# A nanobody against ribosome-binding factor A

Target, ribosome-binding factor A from Caldilineaceae: MSTEIRQQRVAELIFEEMSIMLAGELQDPRISLVRVTDVRVSKDLRNVRVFVCHDDETVSRRELLKALQNATSYLRRQLAERLSLRAVPELLFSYDDSPEKAARVQELLRQIAAERAARNAGENA

Starting nanobody: QVQLVETGGGLVQPGGSLRLSCTASGFTGSIYAMTWYRQAPGKQRELVAVIAIIRGRTNYTDSVRGRFTISRDNTKNMVYLQMNSLKPEDTAVYYCNVKGSNSWGQGTQVTVSS

Co-folded model of the target and the binder:
């Protein structure tokens, strides 16, 4: 099995299991209405990044990520047991800000265009 | 783009049963999990049940555990929620969701009332 195929297979299994665990197996109230949107696994299978979003307006992104980080030891143990992993991977959580990233890129492009216009106007010195 | 269609809701007496269905289309890539949510008037949407599509594992919120069963039909690309022993507190609009999508269907109304 190639490294890329193994990475993909492990990512799929972790995506499924994380979706199950985050859907109600944790008692922390800040872990509320959480959805897994992507899972990325390093080539050596020792590092896993889980991308999440949530719909609970009473919980900030920072509060959610803090709660998930506090649960990391439990989640790592559960993944190893449920998926029969030889090594316990490091878990990192990131918020899925794809809509905000797209908006930020648009804003940066507008800023660059404005800076170029200002520079061009000043280059007559 | 993602289209979600929920059906099977209705009016039922306490203790009754309903079976909800969810069909999802218009998404790209693999679906790894499908989730049922519900929203009662004046409340935030809450999770009800989740199913992992490939391995078939499930989970439920505590208030419905033992009464509701999520399942799937691999041949029809459909997910179901069997709701037994219904209580007035189960009254809500029920929604399904796939892969953390921000697209929601109209939902299906479940009303439990004597």
């Amino acid at each position: 099995m190639s490294t890329e195929i193994r990475q993909q297979r492990v990512a799929e299994l972790i995506f499924e299991e994380m979706s199950i665990m985050l859907a109600g197996e944790l008692q922390d109230p800040r872990i509320s209405l959480v959805r897994v949107t992507d899972v990325r696994v390093s080539k050596d299978l020792r590092n896993v990044r889980v991308f999440v979003c949530h719909d609970d307006e009473t919980v900030s992104r920072r509060e959610l990520l803090k709660a998930l980080q506090n649960a990391t030891s439990y989640l790592r143990r559960q993944l190893a047991e449920r998926l029969s992993l030889r090594a316990v991977p490091e878990l990192l959580f990131s918020y899925d800000d794809s809509p905000e990233k797209a908006a930020r890129v648009q804003e940066l492009l507008r800023q660059i265009a404005a800076e170029r216009a200002a520079r061009n106007a000043g280059e007559n010195a | 783009q993602v289209q979600l269609v929920e059906t099977g809701g209705g009016l039922v007496q306490p203790g009754g049963s309903l079976r909800l269905s969810c069909t999802a289309s218009g998404f790209t890539g693999s679906i790894y999990a499908m989730t049922w949510y519900r929203q009662a008037p004046g409340k935030q949407r809450e999770l009800v049940a989740v199913i992992a599509i490939i391995r078939g594992r499930t989970n439920y919120t505590d208030s419905v555990r033992g009464r509701f069963t999520i399942s799937r039909d691999n041949t029809k690309n459909m997910v179901y929620l069997q709701m037994n022993s219904l209580k007035p507190e189960d009254t809500a609009v029920y929604y399904c969701n796939v892969k953390g999508s921000n697209s929601w269907g109209q939902g299906t109304q479940v009303t439990v009332s004597s």

The site on the target centres on a helix that presents acidic Glu12, Glu16 and Glu17 among hydrophobic Leu13, Phe15, Ile20 and Ala23. It extends to a strand carrying Arg35 and to nearby loops. In the starting binder, CDR1 and CDR2 lie against the helix, while CDR3 hydrogen bonds to Arg35. Residues are numbered sequentially along each chain, not by an antibody scheme.

All structures and effects on binding here are computed, drawn from a model's assessment of each predicted interface, and none is measured. Each mutant is built on, and compared with, the best design so far, called the incumbent.

## CDR2 and CDR1 along the acidic helix

The first mutant changes binder isoleucine 54 to glutamate, and the predicted verdict is detrimental. Ile54 rests against target Glu16 and hydrogen bonds to it through the backbone. With glutamate there, the model cannot place the binder reliably. Repulsion between the new carboxylate and the helix's glutamates is a likely cause. The starting design remains the incumbent.

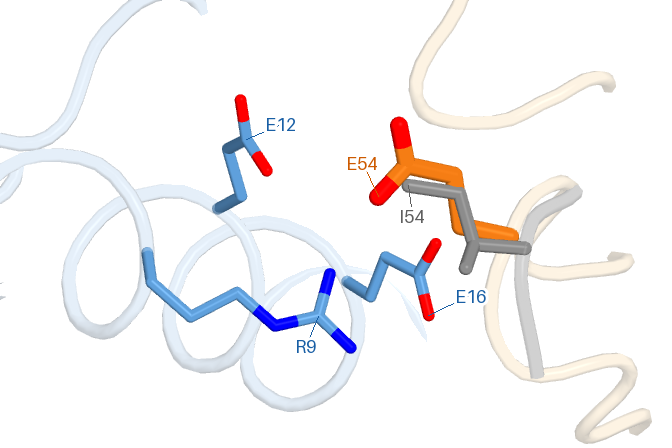
Isoleucine 54 to glutamate, laid onto the earlier pose near target Arg9, Glu12 and Glu16, with the old side chain gray, the new one orange and target residues blue. Each close-up shows one of several predicted models, with close polar atoms joined by dashes; the text follows the consensus of the predictions, so the two can differ.

Swapping binder tyrosine 32 to phenylalanine, in CDR1, makes no real difference to predicted binding. Tyr32 lies against target Glu12 and Phe15, whereas Phe32 keeps only the Glu12 contact. The hydroxyl appears dispensable, but removing it gains nothing, so tyrosine stays.

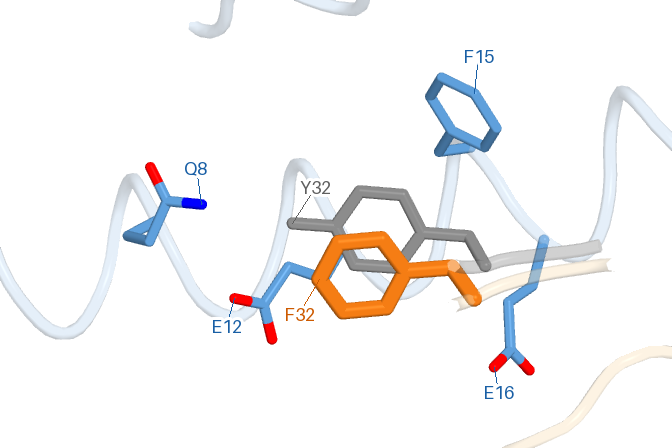
Tyrosine 32 to phenylalanine, with target Gln8, Glu12, Phe15 and Glu16.

Binder alanine 52 to glycine is evaluated next, and it helps modelled binding. The Ala52 methyl sits against target Glu16 and Ile20, which glycine only grazes. Nearby, binder Ile54 trades its packing against Glu16 for contacts with Glu12 and Leu13, and binder Val50 loses touch with Ala23. Removing the methyl may let CDR2 settle more comfortably on the helix. This mutant becomes the incumbent.

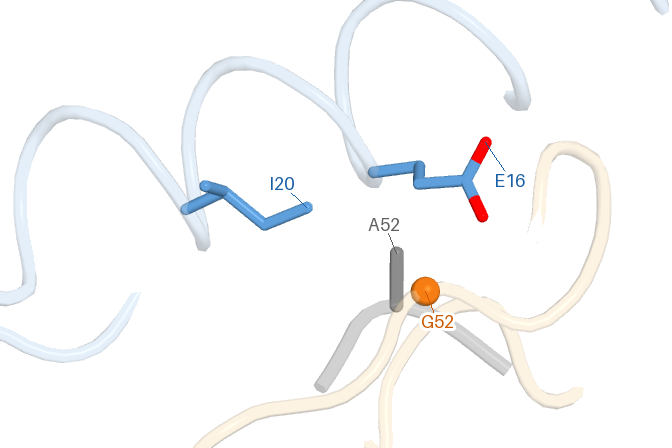
Alanine 52 to glycine, with target Glu16 and Ile20.

If binder arginine 57 is changed to tyrosine, the nanobody is expected to bind less strongly. Arg57 forms a salt bridge with target Glu17 and lies along Ile20, though it also comes close to the like charge of target Arg82. Tyr57 merely leans on Glu17, while binder Val50 regains Ala23. The salt bridge and hydrophobic contact seem to be worth more than relief from Arg82, and the arginine is kept.

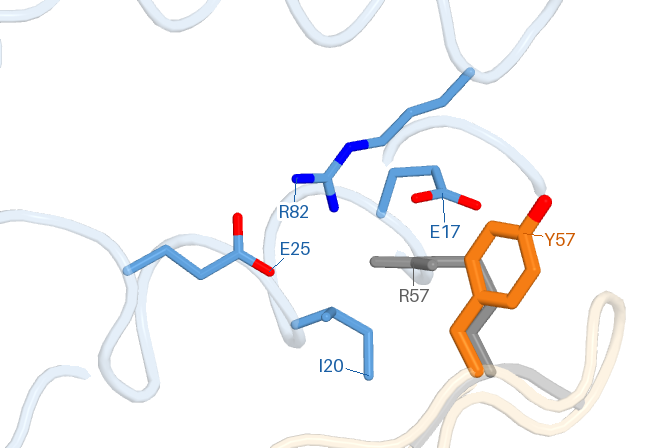
Arginine 57 to tyrosine, with target Glu17, Ile20, Glu25 and Arg82.

Should binder tyrosine 32 go to arginine, predicted recognition of the target deteriorates. In the incumbent, Tyr32 hydrogen bonds to target Gln8 as well as contacting Glu12 and Phe15. The arginine mutant has no trustworthy binding geometry. A positive charge might seem a natural partner for Glu12, but a long, charged side chain is probably a poor neighbour for Phe15. The swap is dropped.

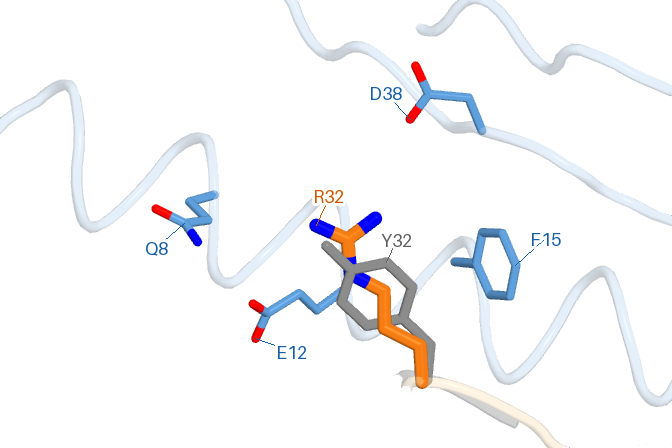
Tyrosine 32 to arginine, with target Gln8, Glu12, Phe15 and Asp38.

With binder glycine 52 to proline, computed binding goes down sharply. Gly52 just brushes target Glu16 and Ile20, and the proline mutant finds no dependable placement. Proline adds bulk and restricts the backbone, either of which could disturb the way CDR2 meets the helix. Glycine stays.

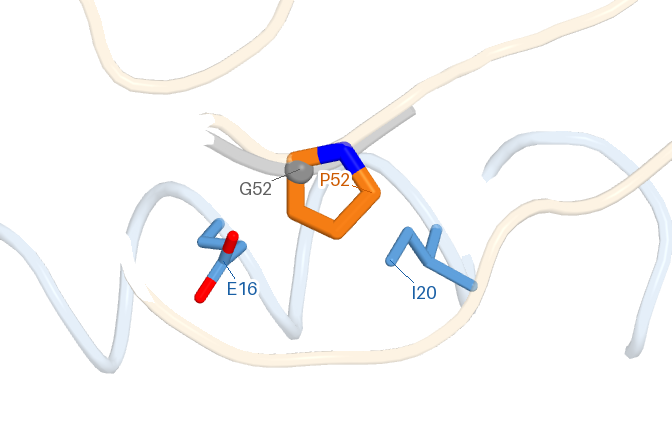
Glycine 52 to proline, laid onto the earlier pose beside target Glu16 and Ile20.

## CDR3 and CDR1 around Arg35 and Phe15

For binder serine 101 to threonine, the predicted verdict is inconsequential. Both residues make a backbone hydrogen bond with target Arg35. A main-chain contact can plausibly tolerate the extra methyl without profiting from it. The incumbent is unchanged.

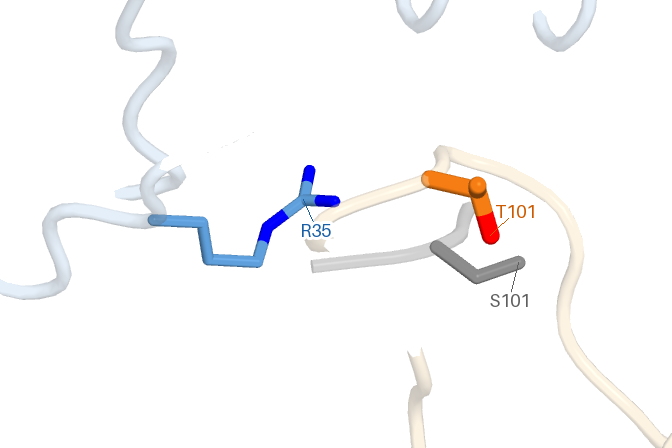
Serine 101 to threonine, with target Arg35.

Changing binder tyrosine 32 to histidine leaves the nanobody binding about as well in the model. The smaller ring still meets target Glu12 and Phe15 but gives up the hydrogen bond to Gln8, and binder Val50 picks up Ala23. As with phenylalanine, the tyrosine hydroxyl seems to matter little. The swap is not carried forward.

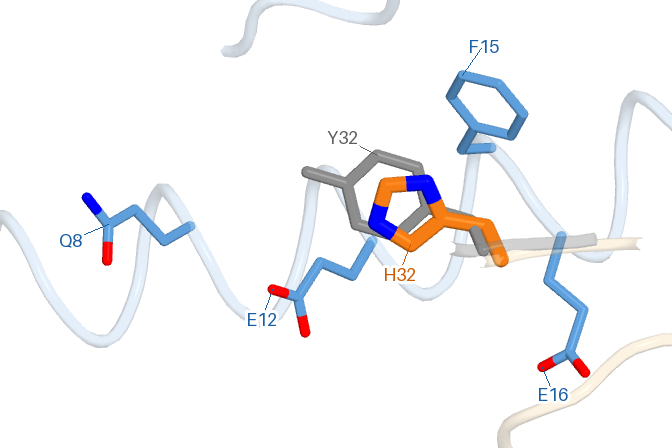
Tyrosine 32 to histidine, with target Gln8, Glu12, Phe15 and Glu16.

Evaluation of binder lysine 99 to asparagine shows a large gain in predicted binding. Both side chains contact target Phe15, so the listed change in contacts lies elsewhere. Binder Tyr37, in the framework, now reaches target Leu33, and Val50 meets Ala23, while binder Asn59 loses its hydrogen bond to the Ile20 backbone. A short, neutral residue may fit beside Phe15 better than a long cation and let the framework draw closer, although the contacts do not fully explain a gain this large. This mutant, carrying Gly52 and Asn99, is the new incumbent.

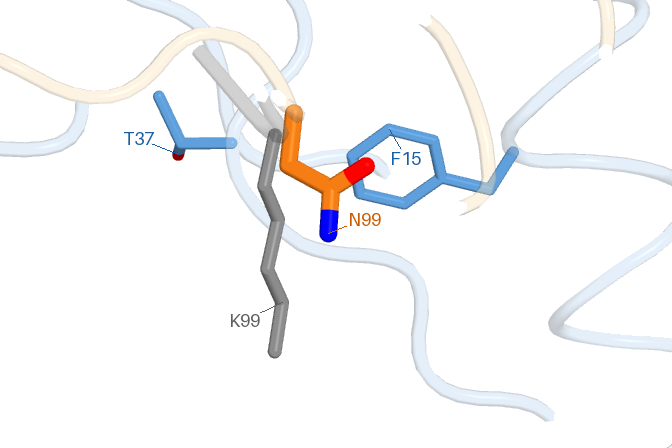
Lysine 99 to asparagine, with target Phe15 and Thr37.

If binder glycine 100 becomes leucine, the nanobody is predicted to bind far less strongly. The backbone hydrogen bond from Gly100 to target Arg35 gives way to side-chain packing, and the whole binder shifts. Binder Tyr32 loses Gln8, Tyr37 loses Arg35 and Gln44 loses Asp56, while Asn59 gains a hydrogen bond to target Glu25. There seems to be no room for leucine in the original pose, so glycine is retained.

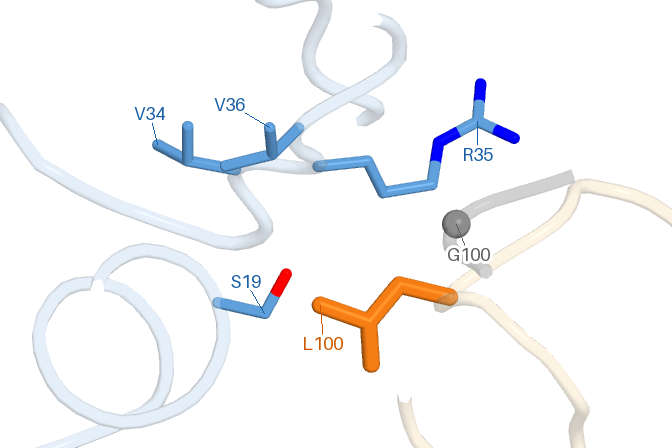
Glycine 100 to leucine, with target Ser19, Val34, Arg35 and Val36.

Should binder asparagine 99 be swapped to tyrosine, modelled recognition deteriorates greatly. The ring leaves target Phe15 and lies against Ser19 and Arg35 instead. The wider changes repeat those of the Leu100 mutant: binder Tyr32, Tyr37 and Gln44 lose the same contacts, and Asn59 finds Glu25. With both lysine and tyrosine behind asparagine, this position appears to suit a compact side chain. Asn99 stays.

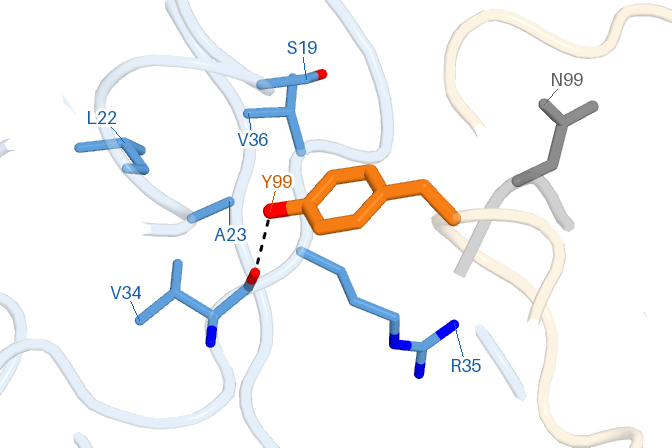
Asparagine 99 to tyrosine, with the old binder laid onto the new pose and target Ser19, Leu22, Ala23, Val34, Arg35 and Val36 drawn.

On binder tyrosine 32 to leucine, predicted binding goes up. Leucine forgoes the hydrogen bond to target Gln8 but keeps the contacts with Glu12 and Phe15. In CDR2, binder Arg55 gains a salt bridge to Glu17. A compact aliphatic group may fit here better than a ring, with the benefit partly passed along to CDR2, though the ring swaps were tested before Asn99 was in place. Leu32 joins Gly52 and Asn99 in the incumbent.

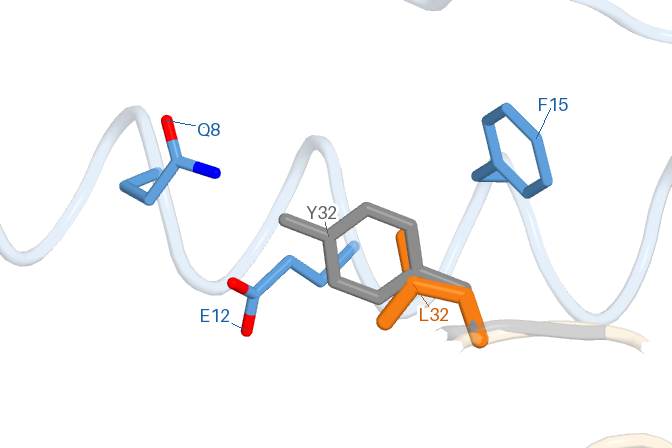
Tyrosine 32 to leucine, with target Gln8, Glu12 and Phe15.

## The helix face and the neighbouring strand

For binder glycine 52 to leucine, the computed verdict is strongly detrimental. Leucine makes firm contact with target Glu16 and Ile20, where glycine has almost none. However, binder Tyr37 loses Leu33, Val50 loses Ala23 and Ile54 loses Leu13. The side chain seems to act as a wedge, gaining local contact while prying the rest of the binder away. Glycine is kept.

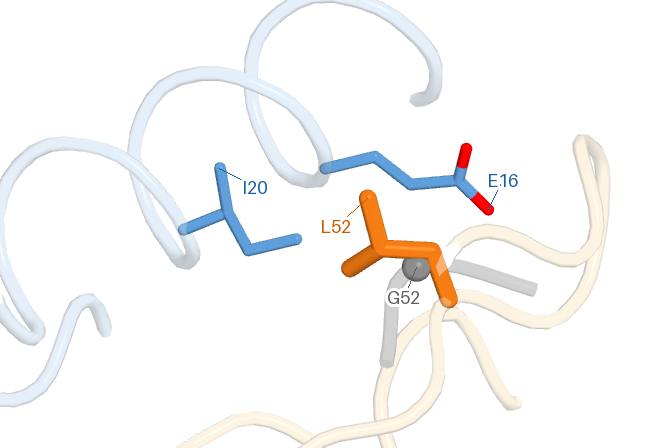
Glycine 52 to leucine, with target Glu16 and Ile20.

Binder serine 30 to proline, in CDR1, leaves expected binding essentially as it is. Either residue only skims target Glu12. The position lies at the rim of the interface, which probably explains its tolerance, and the incumbent stands.

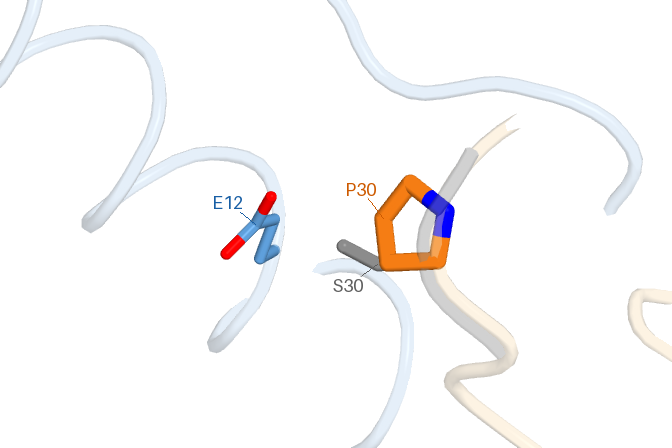
Serine 30 to proline, with target Glu12.

Binder isoleucine 54 to threonine neither helps nor hurts predicted binding. Ile54 lies against target Glu12, Leu13 and Glu16. Threonine gives up that packing, keeps the backbone hydrogen bond to Glu16 and adds a side-chain hydrogen bond to the same residue, while binder Arg55 stops packing against Glu16. The polar gain may offset the lost packing. The earlier glutamate result thus looks more like a problem of charge than of polarity. Isoleucine stays.

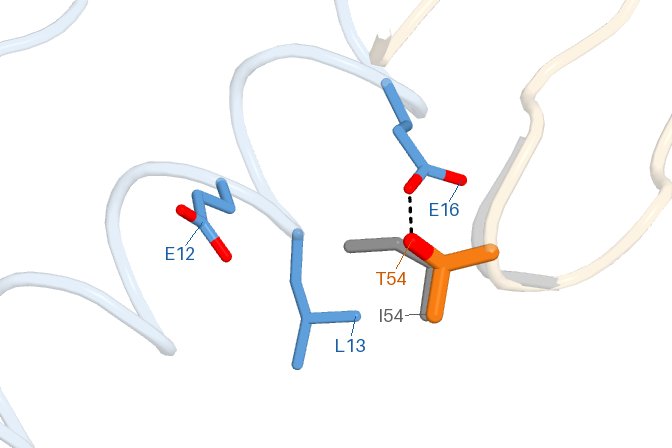
Isoleucine 54 to threonine, with target Glu12, Leu13 and Glu16.

If binder glycine 52 is edited to glutamate, binding is expected to be much weaker. The slight contact with target Glu16 and Ile20 gives way to a complex the model cannot settle on. Glutamate would bring bulk to an apparently tight spot and a negative charge near Glu16 and Glu17. The swap is discarded.

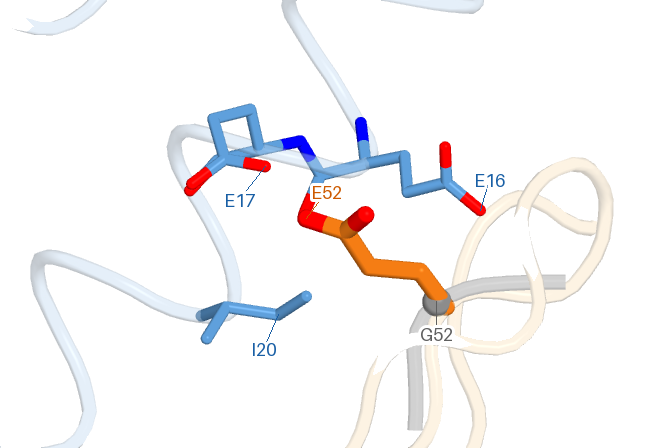
Glycine 52 to glutamate, laid onto the earlier pose near target Glu16, Glu17 and Ile20.

Should binder glycine 100 change to serine, predicted recognition falls off steeply. Serine keeps the backbone hydrogen bond to target Arg35, rests against that residue and adds a hydrogen bond to the Val36 backbone. Yet binder Tyr37 loses Leu33 and Arg35, and Gln44 loses Leu33. As with leucine, a side chain here appears to cost framework contacts that matter more than the local gain. Gly100 remains.

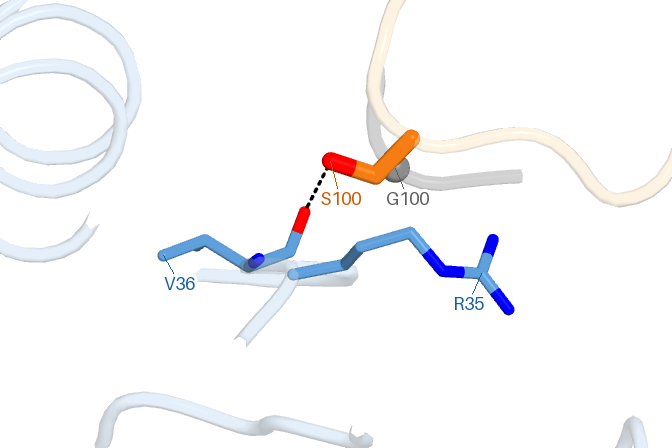
Glycine 100 to serine, with target Arg35 and Val36.

## The resulting complex

The best design overall carries tyrosine 32 to leucine, alanine 52 to glycine and lysine 99 to asparagine. It is predicted to bind far better than the start, with a confidently modelled interface.

Final nanobody: QVQLVETGGGLVQPGGSLRLSCTASGFTGSILAMTWYRQAPGKQRELVAVIGIIRGRTNYTDSVRGRFTISRDNTKNMVYLQMNSLKPEDTAVYYCNVNGSNSWGQGTQVTVSS

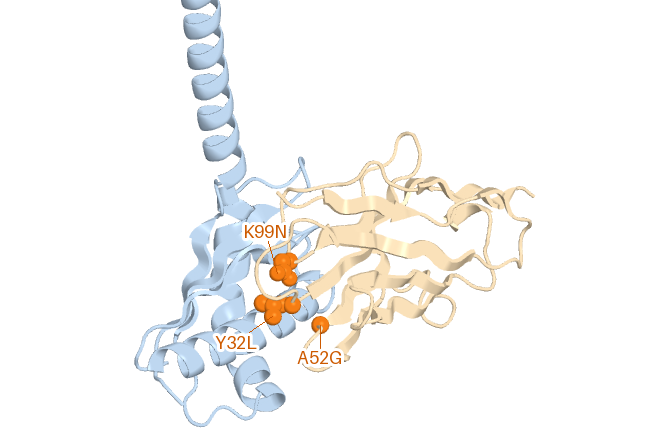
The whole final complex, with the target pale blue, the binder pale orange and the side chains that differ from the start as orange spheres.

## What this target wants from a binder

Along the acidic helix, the predictions favor a CDR2 that offers backbone hydrogen bonds and positive charge. Binder Ile53, Ile54 and Arg55 hydrogen bond to target Glu16 through their backbones. Arg55 and Arg57 form salt bridges with Glu17, and Arg57 also pairs with Glu25. Binder Leu47 and Val50 cover the hydrophobic Ile20 and Ala23 patch, and position 54 accepts isoleucine or threonine.

Beside target Phe15, the predictions favor compact, uncharged side chains: leucine at binder position 32 and asparagine at 99. Target Arg35 is held by the backbones of binder Gly100 and Ser101, along with Asn102, Tyr37 and Trp104. The framework extends the interface, with Tyr37 and Gln44 against target Leu33, Gln44 bonded to Asp56, and Arg45 paired with Asp55. Binder positions 30 and 101 tolerate the swaps tried there.

The predictions argue against glutamate at binder positions 52 and 54, arginine at 32, long or bulky residues at 99, and trading Arg57 for tyrosine. Most consistently, they favor glycine at 52 and 100, where every alternative tried does worse, even when it makes more contact of its own.